Q: How can a nanobody grip a patch where exposed hydrophobic side chains lie between opposite charges? The target is a winged helix-turn-helix DNA-binding protein from Halobacteria, possibly just one domain of it.

Target sequence: MAVRNQSGVTLTPDDLNDLDKQIVEYLDTEGRASPTLFMRAENIDTSRQWVSSRFTRLAEHDHIHDLYETGIYELVEDPREVDDE

Starting nanobody: QVQLQESGGGLVQAGDSLRLSCAASGRTSSIYFMGWFRQAPGKEREFVAGIFGDDGFRHYADFVKGRFTISRDNVKNTVYLQMNSLKPEDTAVYYCAAITRYYSGGRRVDELYWGQGTQVTVSS

The predicted pose of the binder on its target:
Amino acid sequence: MAVRNQSGVTLTPDDLNDLDKQIVEYLDTEGRASPTLFMRAENIDTSRQWVSSRFTRLAEHDHIHDLYETGIYELVEDPREVDDE
Amino acid sequence: QVQLQESGGGLVQAGDSLRLSCAASGRTSSIYFMGWFRQAPGKEREFVAGIFGDDGFRHYADFVKGRFTISRDNVKNTVYLQMNSLKPEDTAVYYCAAITRYYSGGRRVDELYWGQGTQVTVSS
Repeated sequence: MAVRNQSGVTLTPDDLNDLDKQIVEYLDTEGRASPTLFMRAENIDTSRQWVSSRFTRLAEHDHIHDLYETGIYELVEDPREVDDE
Repeated sequence: QVQLQESGGGLVQAGDSLRLSCAASGRTSSIYFMGWFRQAPGKEREFVAGIFGDDGFRHYADFVKGRFTISRDNVKNTVYLQMNSLKPEDTAVYYCAAITRYYSGGRRVDELYWGQGTQVTVSS
């Protein structure tokens, strides 16, 4: 059972597509990324706009956060580890 | 607990270069990130470029497109922004910023500090 101490809607593993999981894995491993950095590092072959929208969604649900509007993100709460049972 | 002093701004023509400097003093050992934001008249402050203290990773806003290069002298606690191929739209006050990161009772504490700003004006 997960007890949530912050407001907002937490995503679960079932809410994540493959790109979301790749973003979260990269941040967990490398510590930080912008959408542009992530796309270059992981050789992402989709639009920058689409990738940015996935970063935005993760941030809106408090799983990642933009460090003082630099456009660089860090992992806050890993949605792959939220257990709905 | 961190003071930031910018220098190097001025009036230049389109296509020229400038180098901005920002020296940090005070409790500099906790600096996690140093970099630059800018604010043009009537616009919101926006990120330009920065460098992380732990690994030296350099991060640039998309509009930079290779025209600006950030660097750091760790001995002097100074970051430099080399601005090349300047355009009139680069006209702004450039602010140095530092983010300190330290741990107190197992809790991460981040704090943001600003310099006074240095004016860059690029005429056509």

A: It has to cover the target's L37, L67, Y68, T70 and I72 while finding polar partners for its R32, R48 and E74. All structures and outcomes here come from computation, with nothing measured. Numbering runs sequentially along each chain, without an antibody scheme. Mutations are always in the nanobody, and each round is compared with the incumbent, the best design so far.

Q: The first round is F33M+D55N+L112K. F33 in CDR1 rests on target T70, D55 in CDR2 forms a salt bridge with target R32, and L112 in CDR3 lies against target Y68. Does this favour or disfavour binding?

A: It is predicted to disfavour binding. M33 and K112 keep the same partners, but N55 offers only a hydrogen bond, and the nanobody's H59 leaves its packing against target T70. Losing the charge pair may contribute.

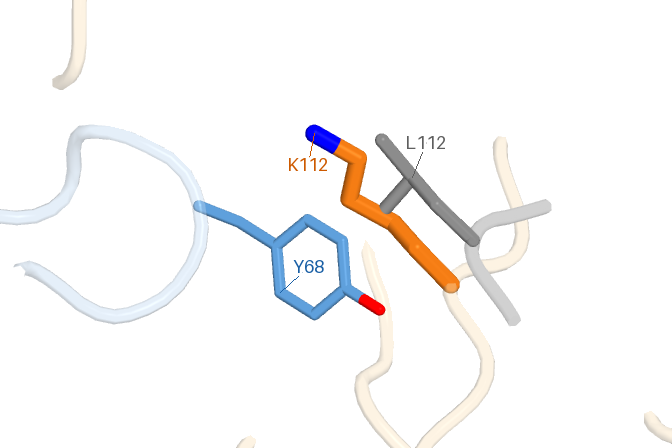
L112K beside target Y68, with the old side chain gray, the new one orange and target residues blue. These views use one predicted model apiece and draw its polar contacts as dashes; some don't hold up in repeat predictions, and the text doesn't count them.

Q: R101 in CDR3 pairs with target E74, and L112 touches target Y68. Should R101A+L112G go into affinity maturation?

A: No; it seems to undermine predicted binding severely. No reliable pose emerges. Alanine cannot form a salt bridge and glycine has no side chain to pack, so either loss could be responsible.

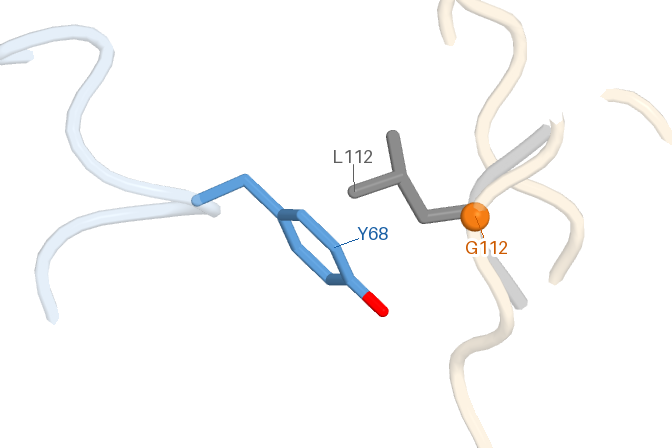
L112G next to target Y68.

Q: H59 in CDR2 hydrogen-bonds to the target's T70 backbone and touches its T70 and I72. The backbone of D110 in CDR3 bonds to target Y68. After H59I+D110Q, how well does the nanobody bind?

A: Much less well, by prediction, and its placement is uncertain. Isoleucine cannot replace histidine's side-chain hydrogen bond, which may matter, though D110Q could contribute too.

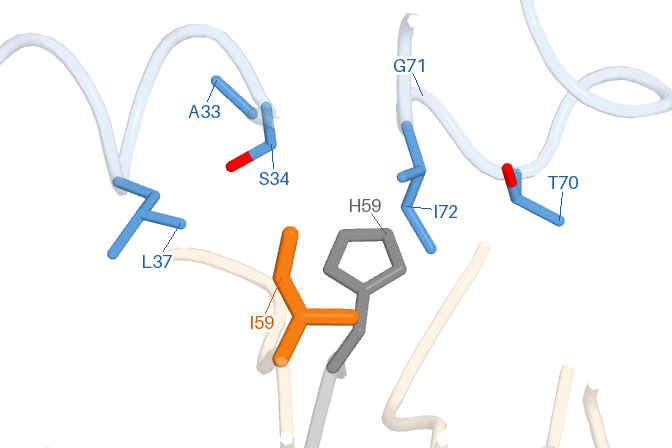
H59I among target L37, T70 and I72.

Q: In CDR2, F52 covers target R32, L67 and I72, and F57 covers target L37. R108 in CDR3 pairs with target E74. What is the effect of F52K+F57S+R108K?

A: It strongly disfavours predicted binding, leaving no dependable pose. Plausibly the hydrophobic patch loses its aromatic cover, while K52 brings positive charge near the target's arginine.

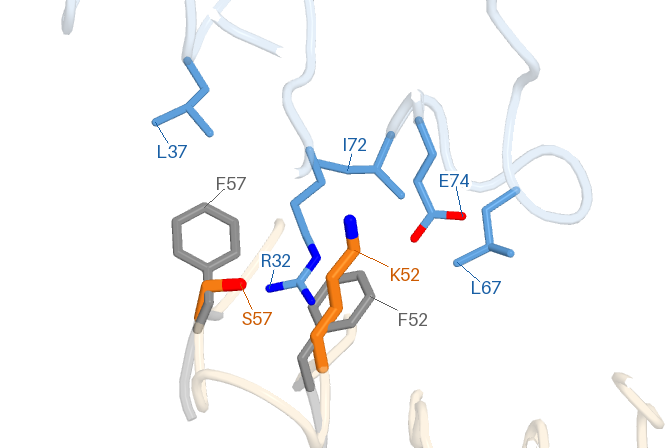
F52K and F57S laid onto the earlier design's pose, near target R32, L37, L67 and I72.

Q: The nanobody's Y32, in CDR1, hydrogen-bonds to target R32 and E74. F33 touches target T70, and D55 pairs with target R32. Is Y32W+F33H+D55Q worth including?

A: No; predicted binding falls sharply, with no trustworthy placement. Tryptophan lacks tyrosine's hydroxyl and glutamine lacks aspartate's charge, so both may serve the target's charged residues poorly.

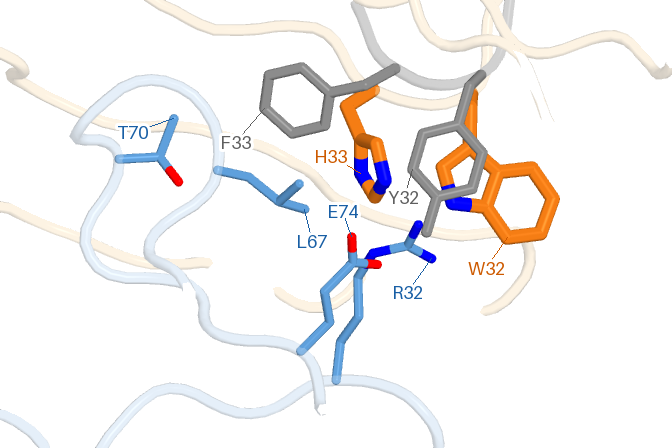
Y32W and F33H near target R32, L67, T70 and E74.

Q: F52 lies on target R32, L67 and I72, D55 pairs with that arginine, and L112 meets target Y68. How does binding look after F52A+D55E+L112M?

A: Far weaker in the prediction, which settles on no clear pose. Removing the ring at 52 is the most drastic change and a reasonable suspect, but it is not isolated.

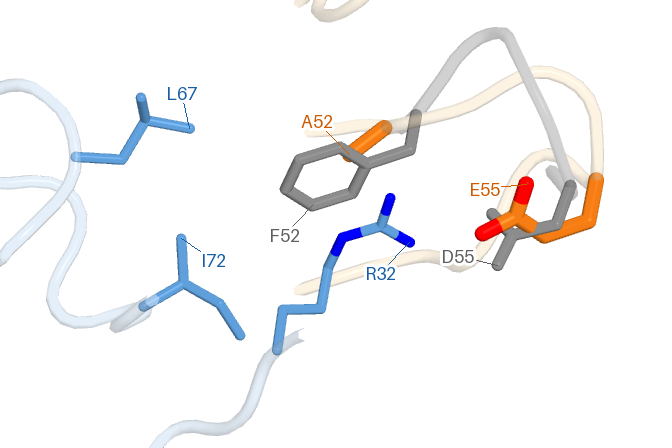
F52A and D55E laid onto the earlier design's pose, beside target R32, L67 and I72.

Q: D54 in CDR2 also forms a salt bridge with target R32, while D110's backbone and L112's side chain meet target Y68. Does D54E+D110E+L112I help or hinder?

A: It is predicted to do neither, so the starting design stays. E54 has no stable contact. E110 keeps the backbone bond but sits near the like charge of target E74, and I112 still meets target Y68. The nanobody's F52 gains target T70 as H59 loses that packing, and F57 gains target R32 and I72. Extra packing may offset the lost salt bridge.

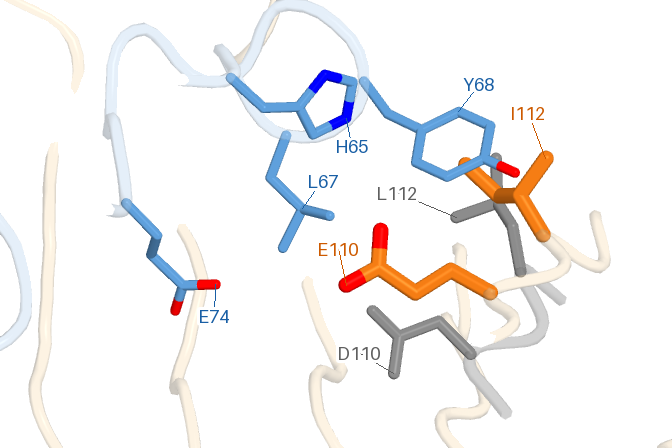
D110E and L112I near target L67, Y68 and E74.

Q: M34 in CDR1 and G53 in CDR2 have no steady contact with the target, and L112 touches its Y68. Should M34R+G53S+L112I be kept?

A: Yes; it seems to boost predicted binding and becomes the incumbent. The nanobody's R34 and S53 still make no steady contact, I112 stays against target Y68, and F52 loses target L67. These contacts do not explain the gain. An effect on loop shape is possible.

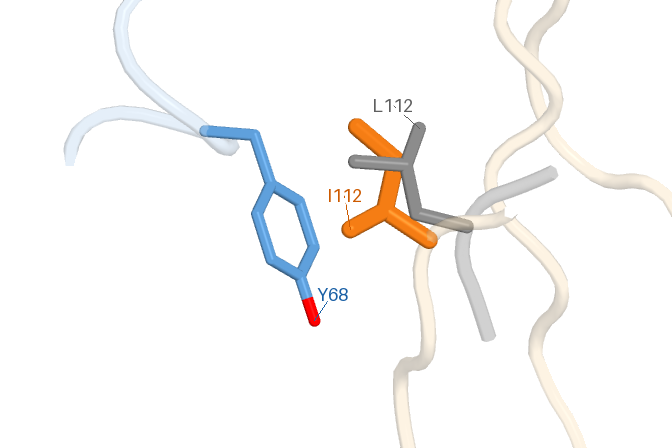
L112I against target Y68.

Q: F33 rests on target T70, and H59 bonds to that residue's backbone while touching target T70 and I72. After F33L+H59Y, how well does it bind?

A: Probably better than before, according to the model, so both mutations are carried forward. L33 only grazes target L67 and T70. Y59 bonds to the target's R32 backbone and packs against its A33, L37 and I72. In the framework, F37 gains target T70 and F47 gains target I72, while F52 regains target L67. Tyrosine's longer reach and the smaller leucine may together let the surfaces settle closer.

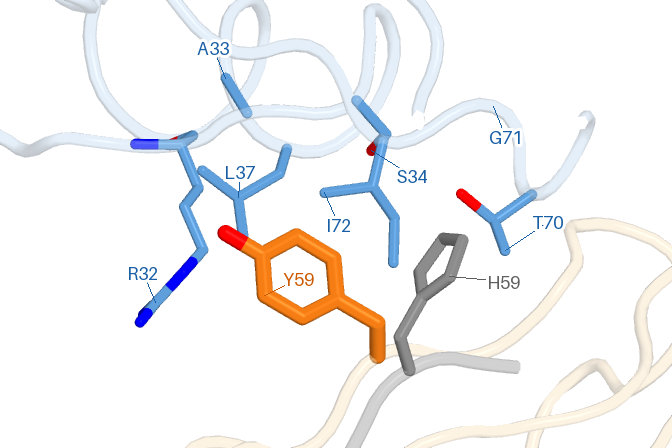
H59Y among target R32, A33, L37, T70 and I72.

Q: The nanobody's Y32 now both bonds to and packs against target R32 and E74, and touches target L67. Y59 bonds to the target's R32 backbone and covers its A33, L37 and I72. The backbone of E111 in CDR3 bonds to target Y68. Comment on Y32R+Y59K+E111Q.

A: It heavily disfavours predicted binding, and no convincing pose remains. Flexible cations replace rings near target R32, so repulsion and poorer packing are both plausible.

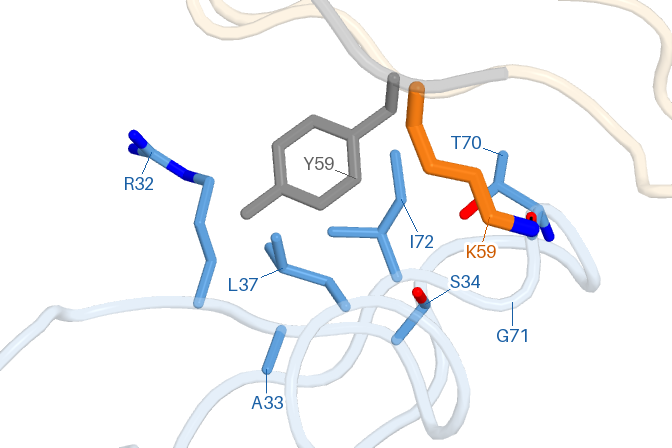
Y59K near target R32, A33, L37 and I72.

Q: D55 pairs with target R32, Y59 bonds to that residue's backbone, and I99 in CDR3 touches target L67 and Y68. Should D55E+Y59F+I99Y go in?

A: No; modelled binding is much worse, with the pose unresolved. Phenylalanine removes the hydroxyl that presumably makes Y59's hydrogen bond, but the longer E55 or bulkier Y99 could equally be at fault.

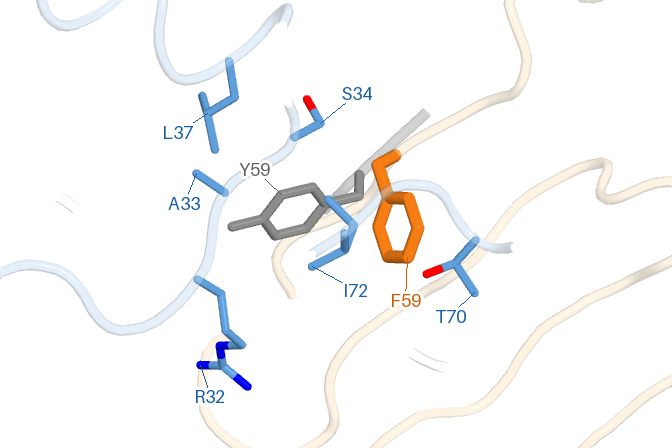
Y59F near target R32, A33, L37 and I72.

Q: D110 bonds through its backbone to target Y68 and packs against it, close to the like-charged target E74. I112 also touches target Y68. How well does D110W+I112Y bind?

A: Far less well, the prediction suggests, with no secure placement. Any relief of charge repulsion may be outweighed by crowding large rings around the target's tyrosine.

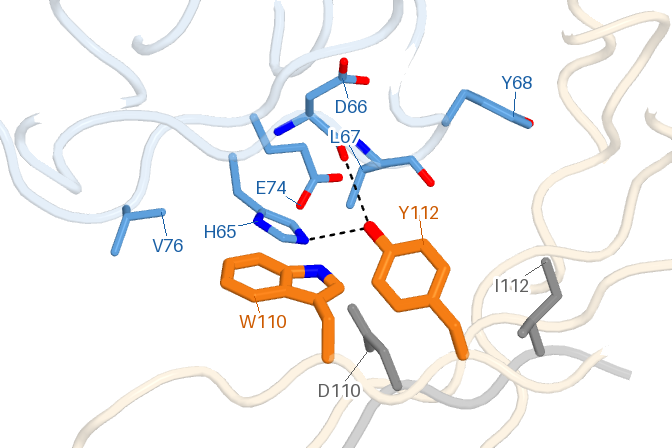
D110W and I112Y around target L67, Y68 and E74.

Q: The nanobody's Y32 engages target R32, L67 and E74, R108 now only brushes target E74, and D110 holds target Y68. Does Y32P+R108F+D110M favour binding?

A: It is predicted to disfavour it greatly, and the complex has no well-defined pose. Proline gives up the aromatic ring and hydroxyl and may distort CDR1, though the CDR3 mutations could share the blame.

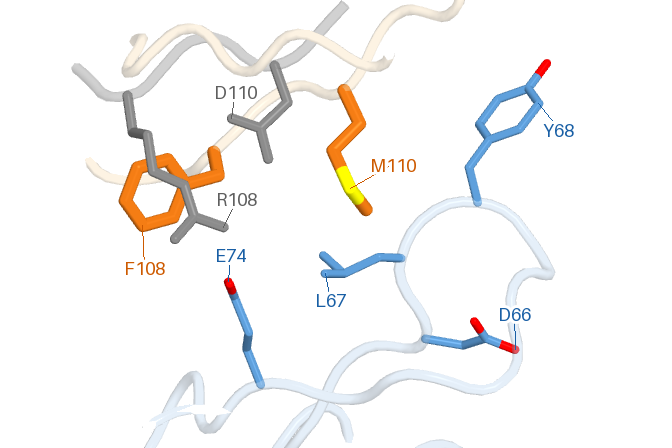
D110M and R108F near target L67, Y68 and E74.

Q: I99 lies against target L67 and Y68, and I112 against target Y68. Is I99L+I112W worth taking forward?

A: No; expected binding drops steeply. L99 barely reaches target L67, while W112 and the framework's F37 and W114 gather on target Y68. The nanobody's Y32 loses its packing on target L67 and E74, and D110 loses its backbone bond. Added bulk may shift the loop, making new contacts at the expense of more useful ones.

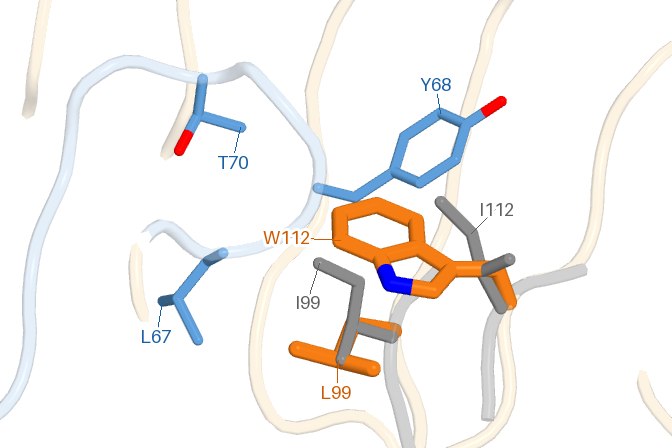
I99L and I112W beside target L67, Y68 and T70.

Q: F52 covers target R32, L67 and I72, D55 pairs with that arginine, and Y59 bonds to its backbone. Where does F52Y+D55T+Y59R leave binding?

A: Much weaker in the model, with no credible pose. Removing an acid and adding an arginine near target R32 probably spoils the charge match.

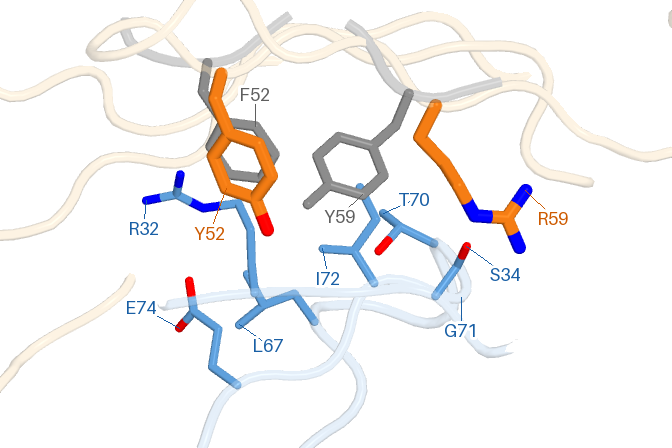
F52Y and Y59R near target R32, L67, T70 and I72.

Q: The nanobody's Y32 engages target R32, L67 and E74, and Y59 spans target R32, A33, L37 and I72. Comment on Y32H+Y59E.

A: It strongly disfavours predicted binding. H32 keeps only the hydrogen bond to target E74. E59 bonds to target S34 and still touches target L37 and I72, while D110 stops packing on target Y68. Neither new residue holds target R32, which may explain the drop.

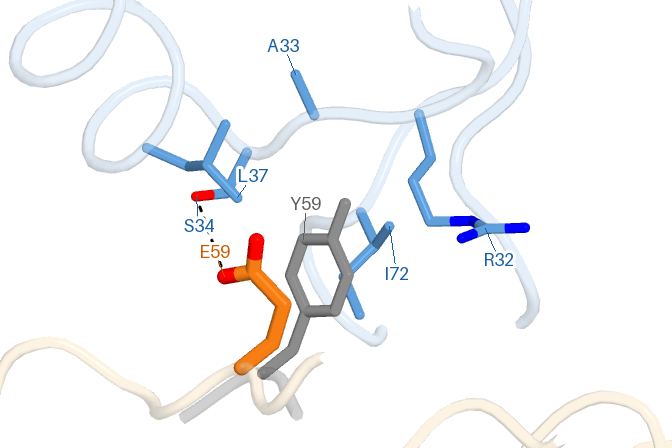
Y59E among target R32, S34, L37 and I72.

Q: F57 covers target L37, R101 pairs with target E74, and R108 brushes that glutamate. Should F57D+R101Y+R108H be included?

A: No; predicted binding suffers badly, and the pose is undetermined. Likely costs are a carboxylate facing a leucine and the loss of the salt bridge to target E74.

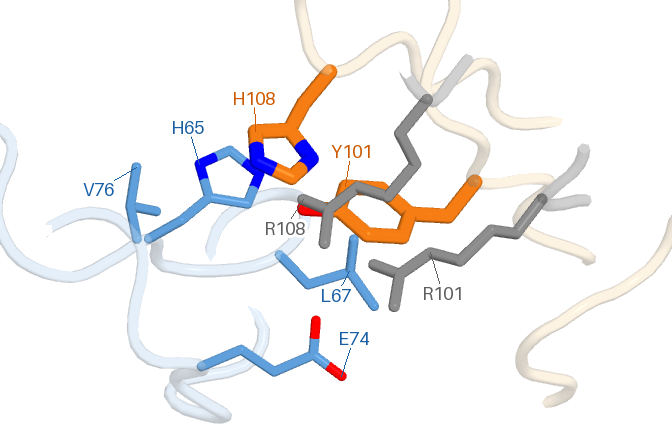
R101Y and R108H near target H65, L67 and E74.

Q: Which design is best overall?

A: The one from round nine, carrying F33L+M34R+G53S+H59Y+L112I. It is predicted to bind far better than the start, although confidence in its interface is only moderate.

Final nanobody: QVQLQESGGGLVQAGDSLRLSCAASGRTSSIYLRGWFRQAPGKEREFVAGIFSDDGFRYYADFVKGRFTISRDNVKNTVYLQMNSLKPEDTAVYYCAAITRYYSGGRRVDEIYWGQGTQVTVSS

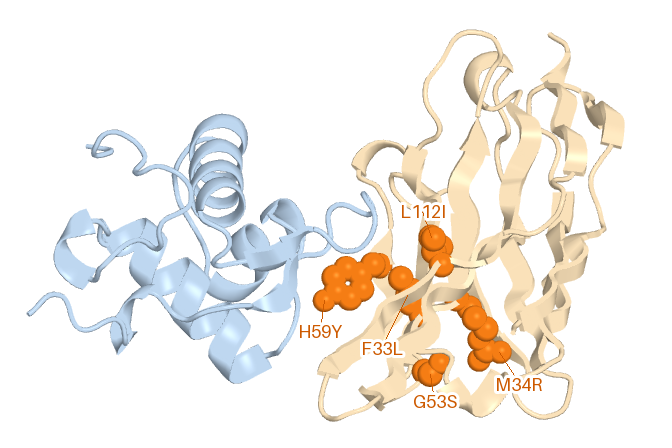
The whole final complex, with the target pale blue, the nanobody pale orange and side chains that differ from the start as orange spheres.

Q: What does this target want from a binder?

A: Every mutation comes with others, so individual preferences are inferences. The predictions favour tyrosines at nanobody positions 32 and 59, combining packing with hydrogen bonds around target R32. Phenylalanines at 37, 47, 52 and 57 cover the target's L37, L67, T70 and I72. Medium-sized aliphatic side chains, as in I99 and I112, suit target Y68, alongside backbone bonds from 110 and 111.

Around that packing, they favour matched charges: D54 and D55 for target R32, framework D62 for target R48, and R101 for target E74. The bridge from D54 appears dispensable in at least one combination. They argue against stripping away the aromatic cover, placing cations near target R32, removing the charge at 55 or 101, and crowding target Y68 with large rings.